Shaping a minibinder against D-alanyl-D-alanine dipeptidase

The surface our binder covered, on a D-alanyl-D-alanine dipeptidase from Gammaproteobacteria, was mostly loops. One offered asparagines and a phenylalanine, another was rich in acidic side chains, and a third ran out of a helix bearing a tyrosine and an arginine. Nothing was measured at the bench; every structure and every effect on binding was computed.

Here is the target: MKNTHSLVEITPQSHDVILEIAYATENNFTGKPIYKKPLCLMHEAAANKLQRAIEVLEPMGLKLKIWDAFRPQEAQQELYRCAPDPEYVSHPQTGVRPHCRGIAIDLTLIDPFGNELEMGTEFDDFRPLAHHGNDQVSDLAQKNRLILAGAMNVAGFNPIQSEWWHYQLPDADQYPVLKESDIDSGIK

And here is the 68-residue binder we started from: MNIKNRLEVEIGDIIYNFIEWKSGSVILIYRYADADDLESPNPYKEPEVTPELKEAAWKLYDEWKASR

Co-folded model of the target and the binder:
């Protein structure tokens, strides 16, 4: 990377996480790879808080699996063209775009056997079933969503109402929206 | 992500993208057919989808699924 803009790479070695970067594969809502590489990048402040979440979860035998993190502006534009609805994808010109600021992460819980916990919906299921506080998903899913929310909040992340998997730093306006051309990471 | 089925249906100038997860969940996303054309004057324009068009698209999805 030519200029990191305070972005750091998250790896299984650096943070003891599992990476499954959905937009680097065809297995996402667009049906095609959006990223050229399965990089997990975060602003260093967010990476430090992520470490706290991992430490909170470790005594419970739980790990984090990461589906997405930094999303360059070019990728945000492509996602919005595939799903031009600000309820699903932050508008690439007027939206907050916390992923493009390096401060958001999409993730789930993994048990000691490497299995995802039941969470009630898949990643990027845009329906109200994915909203925090939904009581139509199973009791187990409701409990597991609260475990994830508790760990992430103790670590200093805030949720968004519409996506149980999404967490971000507060004060998004303090972090610039970044393009791949700003950092030259090879992600796009 | 565990996607089981995809179907894209074009009706007029709108593409109706159905995504079925292995869990059985199905979502519907709309876009204009020319949204991937970066020379389009409105690449981010949200499609205007009437309830009638949405119902027609779902009917095609149901028929396609039943024929599999």
């Amino acid at each position: 990377m030519k200029n990191t803009h305070s972005l750091v790479e998250i790896t299984p070695q650096s943070h003891d996480v599992i990476l499954e970067i959905a937009y680097a594969t065809e297995n996402n809502f667009t049906g095609k790879p959006i990223y050229k590489k399965p990089l997990c990048l975060m602003h260093e402040a967010a990476a430090n808080k992520l470490q706290r979440a991992i430490e909170v979860l470790e005594p419970m035998g739980l790990k984090l699996k990461i589906w997405d993190a930094f999303r360059p502006q070019e990728a945000q534009q492509e996602l919005y063209r595939c799903a031009p609805d600000p309820e699903y994808v932050s508008h690439p010109q007027t939206g907050v775009r916390p992923h493009c600021r390096g401060i958001a992460i999409d993730l789930t819980l993994i048990d000691p056997f490497g299995n995802e916990l039941e969470m009630g919906t898949e990643f990027d299921d845009f329906r109200p079933l994915a909203h925090h506080g939904n009581d139509q998903v199973s009791d187990l899913a409701q409990k597991n969503r609260l475990i994830l929310a508790g760990a992430m909040n103790v670590a200093g992340f805030n949720p968004i109402q519409s996506e149980w998997w999404h967490y971000q730093l507060p004060d998004a306006d303090q972090y610039p929206v970044l393009k791949e051309s700003d950092i030259d990471s090879g992600i796009k | 992500m565990n996607i089981k089925n995809r179907l894209e249906v074009e009706i007029g100038d709108i593409i109706y993208n159905f995504i079925e997860w292995k869990s059985g969940s199905v979502i519907l996303i709309y876009r204009y057919a020319d949204a991937d054309d970066l020379e389009s004057p409105n690449p981010y324009k949200e499609p205007e989808v009437t309830p009638e068009l949405k119902e027609a698209a779902w009917k095609l999805y149901d028929e396609w699924k039943a024929s599999r």

Binder residues M1, I3 and R6 made hydrogen bonds along the target's N27 to F29 stretch. The binder's strands laid I19, I27 and I29 over target F29 and F126, while its loop residue Y44 rested against the helix. Each step mutated the best design so far, which I'll call the template.

We began with E46->K, in a binder loop. This variant was predicted to perform better against the target than the template. The glutamate had hydrogen-bonded to target Y80 and touched P86. The lysine instead lay against target P84 and formed a salt bridge with D85, so complementary charge probably explained the gain. K46 was carried forward.

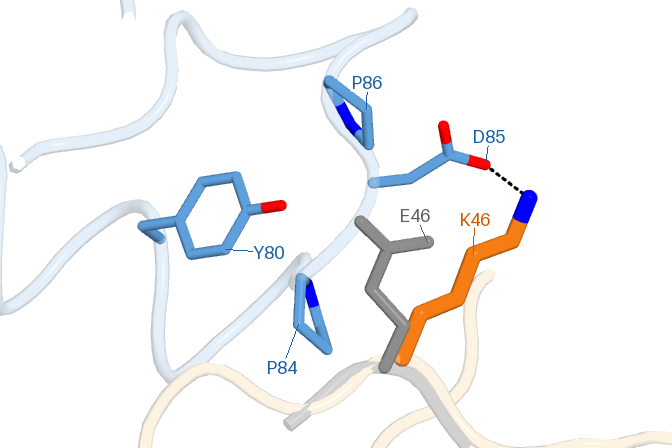
E46->K, with the old side chain in gray, the new one in orange, and target Y80, P84, D85 and P86 in blue. Each close-up shows one of several predicted models, with close polar atoms joined by dashes; the text follows the consensus of the predictions, so the two can differ.

Carrying I19->M and Y30->F, on its second and third strands, the binder was impaired in predicted binding. Methionine met target F29 as isoleucine had, and position 30 only grazed target P84 with or without its hydroxyl. These contacts offered no clear explanation, and neither mutation was kept.

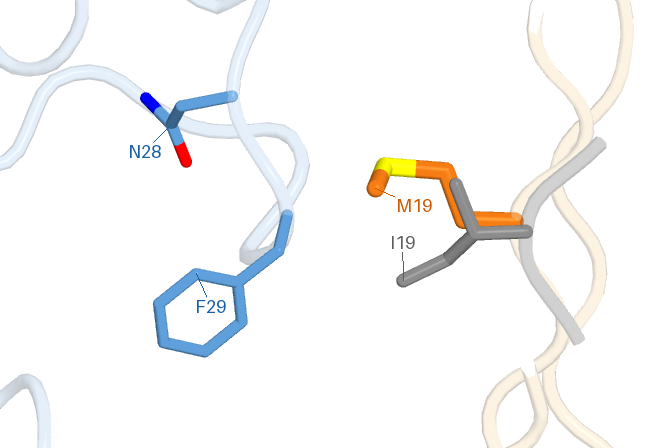
I19->M beside target N28 and F29.

Next came I19->V, which our calculations indicated was neutral toward complex formation. Valine, a carbon shorter but similarly branched and suited to a strand, still reached target F29. The template stayed as it was.

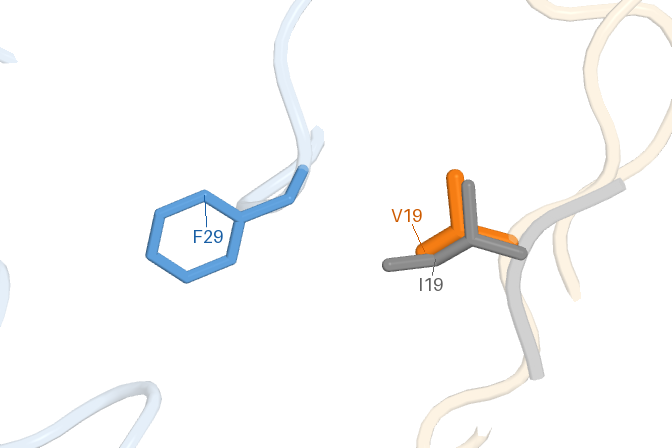
I19->V beside target F29.

In the presence of S25->K on the third strand and Y44->F in the loop, modelled binding appeared greatly diminished. The serine had hydrogen-bonded to target R127, whereas lysine put a positive charge beside that arginine. Phenylalanine kept most of the tyrosine's packing, though not with target H91. Repulsion was a plausible cause, but the missing hydroxyl could also have mattered. Both mutations were dropped.

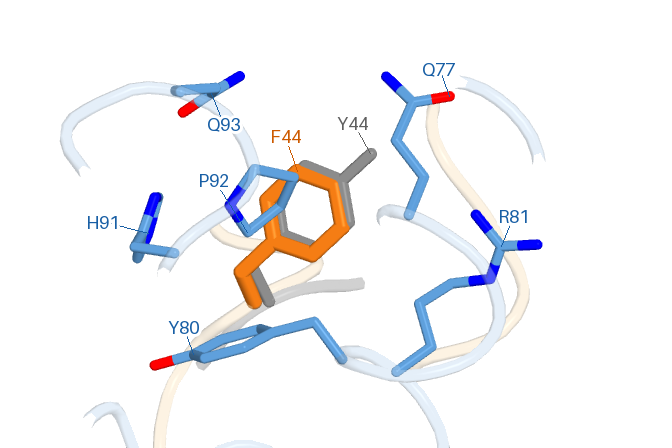
Y44->F among target Q77, Y80, R81, H91, P92 and Q93.

For the variant K46->H, the prediction was a large loss of affinity. Histidine, shorter than lysine and mostly uncharged, gave up the salt bridge to target D85 and found no lasting partner. Nearby, binder Y44 lost its packing against target Y80 and R81, suggesting that the lysine helped seat this whole loop. K46 stayed.

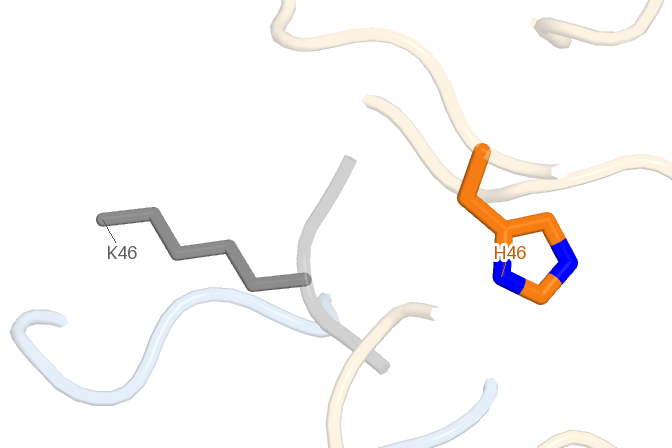
K46->H, with the old binder laid onto the new pose and no target residue near enough to draw.

The binder was then changed by I3->L near its amino terminus and R31->Y on the third strand. What followed was a predicted impairment of binding. Leucine made a backbone hydrogen bond to target N27 but lost the packing against N27 and N28, and binder R6 lost its hydrogen bonds to the target backbone. Tyrosine touched target C82 and P84 just as arginine had. The disturbance around the terminus seemed the likelier cause, though neither mutation was tested alone. Neither was kept.

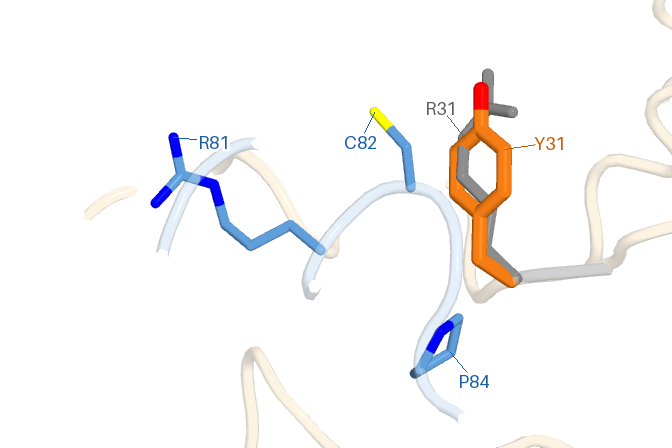
R31->Y near target R81, C82 and P84.

The next step paired R6->H, on the first strand, with K46->E. This variant was computed to perform far worse than the template. Histidine rested on target G31 without the arginine's hydrogen bonds to the backbone of N28 and F29. Glutamate returned to target Y80 and P86, giving up the salt bridge with D85. Undoing the earlier gain presumably hurt, so the histidine's share was uncertain. The template was retained.

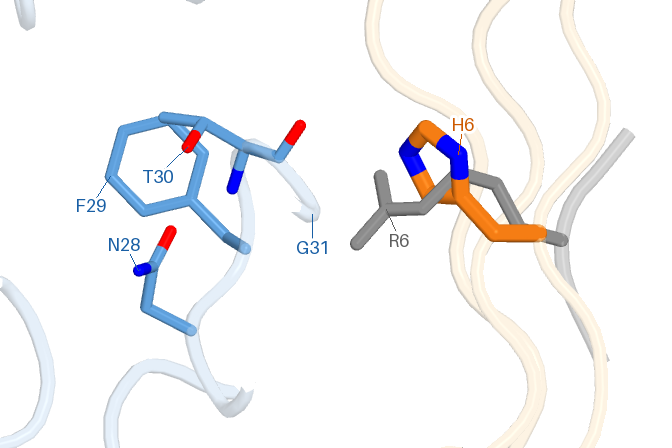
R6->H alongside target N28, F29, T30 and G31.

Carrying W21->K on the second strand, the binder was severely impaired in predicted binding. Tryptophan had lain across target E122 and D124, while lysine touched only E122 and formed no salt bridge. You might expect an acidic loop to welcome a positive charge, but it apparently valued a broad ring to pack against. The lysine was discarded.

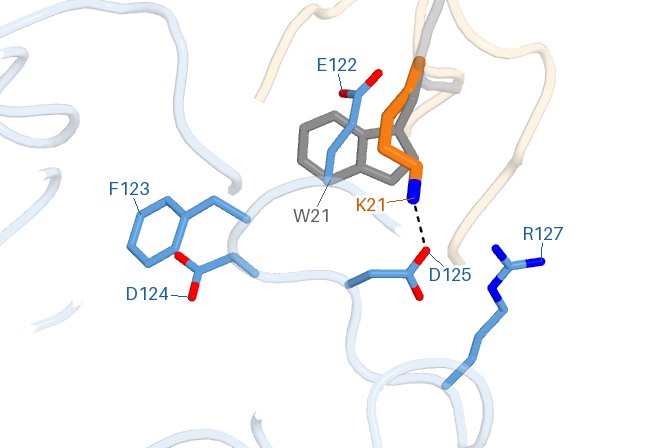
W21->K facing target E122, F123, D124, D125 and R127.

We then had W21->N together with R31->Y, and our calculations indicated that the pair strongly disfavored complex formation. Asparagine hydrogen-bonded to target E122 but left D124, and tyrosine kept target P84 but left C82. The whole binder shifted, and its I19 and I29 came away from target F29. This fitted a need for a ring at position 21, although Y31 may have contributed. The template did not change.

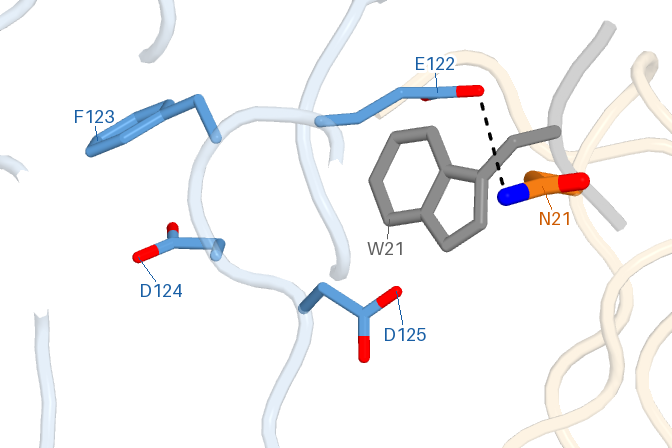
W21->N facing target E122, F123, D124 and D125.

With I27->S on the third strand and P43->Q in the loop, modelled binding appeared unaffected. Serine surrendered the isoleucine's packing against target F126 and R127, while glutamine added a hydrogen bond to target R81, and binder S25 gained one to target D125. Losses and gains may have cancelled. The pair was not carried forward.

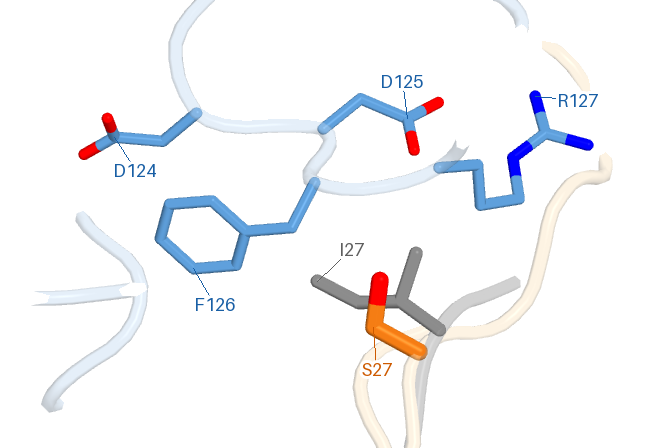
I27->S near target D124, D125, F126 and R127.

For the variant with W21->F and P43->A, we saw a gain in predicted affinity. Phenylalanine kept a ring on the target's acidic loop, now against E122 and D125. Alanine scarcely reached target R81, which proline had leaned on, but the neighboring binder Y44 acquired a hydrogen bond to that arginine. A better-fitting ring or a less constrained loop could have been responsible. Both mutations entered the template.

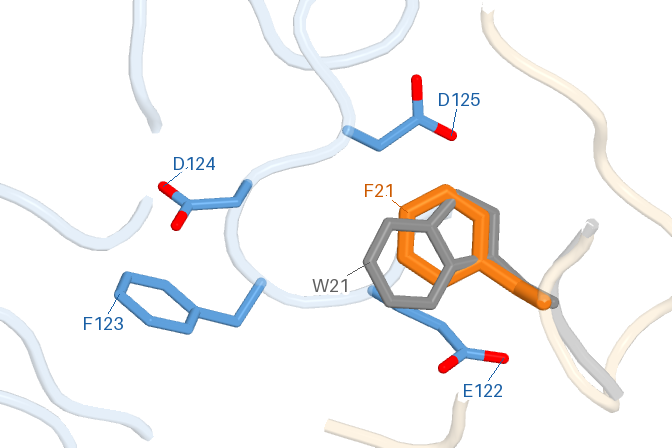
W21->F beside target E122, F123, D124 and D125.

The binder was next changed by F21->Y and Y44->L, and the computed result was weaker binding. The new tyrosine hydrogen-bonded to the backbone of target D124 but lost contact with D125. Leucine held on to target Y80 and P92 but lost Q77 and R81, hydrogen bond included. That smaller footprint may have outweighed the new bond, though the effects could not be separated. We kept neither.

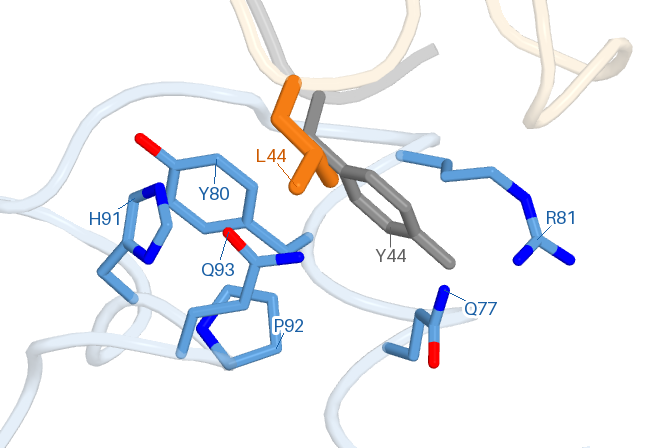
Y44->L among target Q77, Y80, R81, H91, P92 and Q93.

Then I19->V returned, accompanied by the loop mutation L38->P. This variant was predicted to perform better than the template. Valine still met target F29, and proline took over the leucine's contact with target R81, which binder A43 now also packed against. Proline restricts the backbone and may have steadied the loop. Valine's earlier neutrality pointed toward the proline too, but that result came from a different template. Both were carried forward.

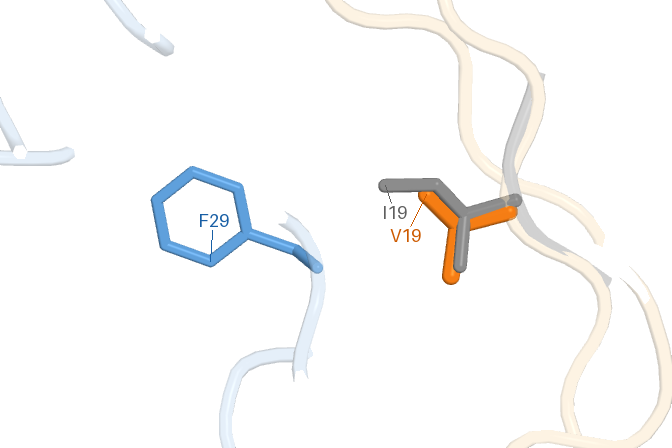
I19->V next to target F29.

Carrying A35->L, in the same loop, the binder was expected to bind less well than the template. Alanine had only brushed target R81. Leucine settled against it, but binder P38 and A43 lost their contacts with that arginine, and binder Y44 lost target Q77. The added bulk seemed to crowd out its neighbors, and A35 stayed.

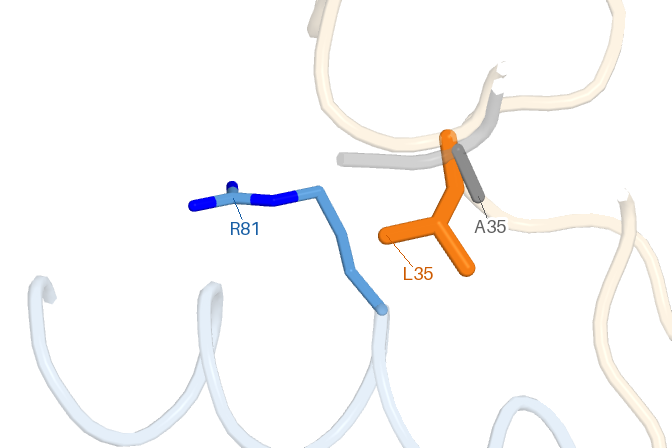
A35->L next to target R81.

Our calculations indicated that Y44->S disfavored complex formation. Tyrosine had spanned target Q77, Y80, R81 and P92 and hydrogen-bonded to R81, whereas serine touched only Y80. A hydroxyl apparently did little without the ring's reach and surface, and Y44 remained.

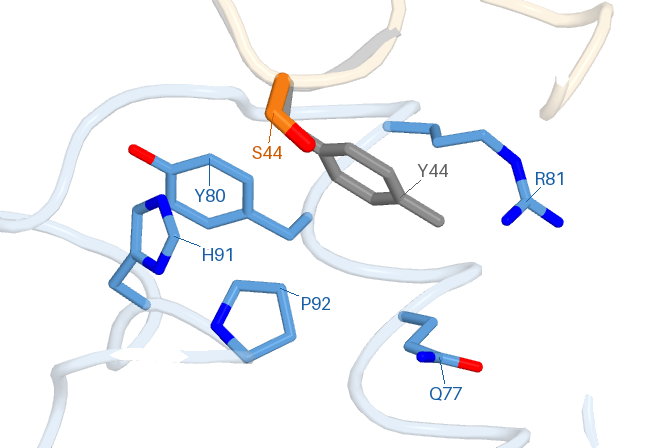
Y44->S among target Q77, Y80, R81, H91 and P92.

The best design therefore carried I19->V, W21->F, L38->P, P43->A and E46->K. It was predicted to bind far better than the starting design, and its interface was modelled with confidence.

Here is its sequence: MNIKNRLEVEIGDIIYNFVEFKSGSVILIYRYADADDPESPNAYKKPEVTPELKEAAWKLYDEWKASR

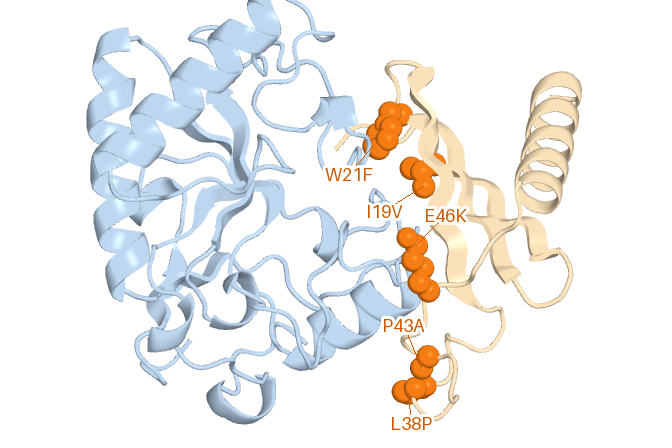
The final complex, with the target in pale blue, the binder in pale orange, and side chains that differ from the start as orange spheres.

So what did this target want? The predictions favored a long, positive side chain at binder position 46, reaching target D85, and that was the only gain traced to a single mutation. They favored an aromatic ring at binder position 21, against the acidic loop, and tyrosine at 44, against the helix. Over target F29 and F126, the best design kept branched hydrophobic residues at binder positions 19 and 29, with valine or isoleucine serving at 19. It also kept binder I3 and R6 along the target's N27 to G31 loop, and compact A35, P38 and A43 around target R81.

The predictions argued against lysine at binder position 21, leucine at 35, serine at 44 and histidine or glutamate at 46. Less certainly, because the mutations came in pairs, they discouraged a positive charge at binder position 25, beside target R127, and a shorter side chain in place of binder R6.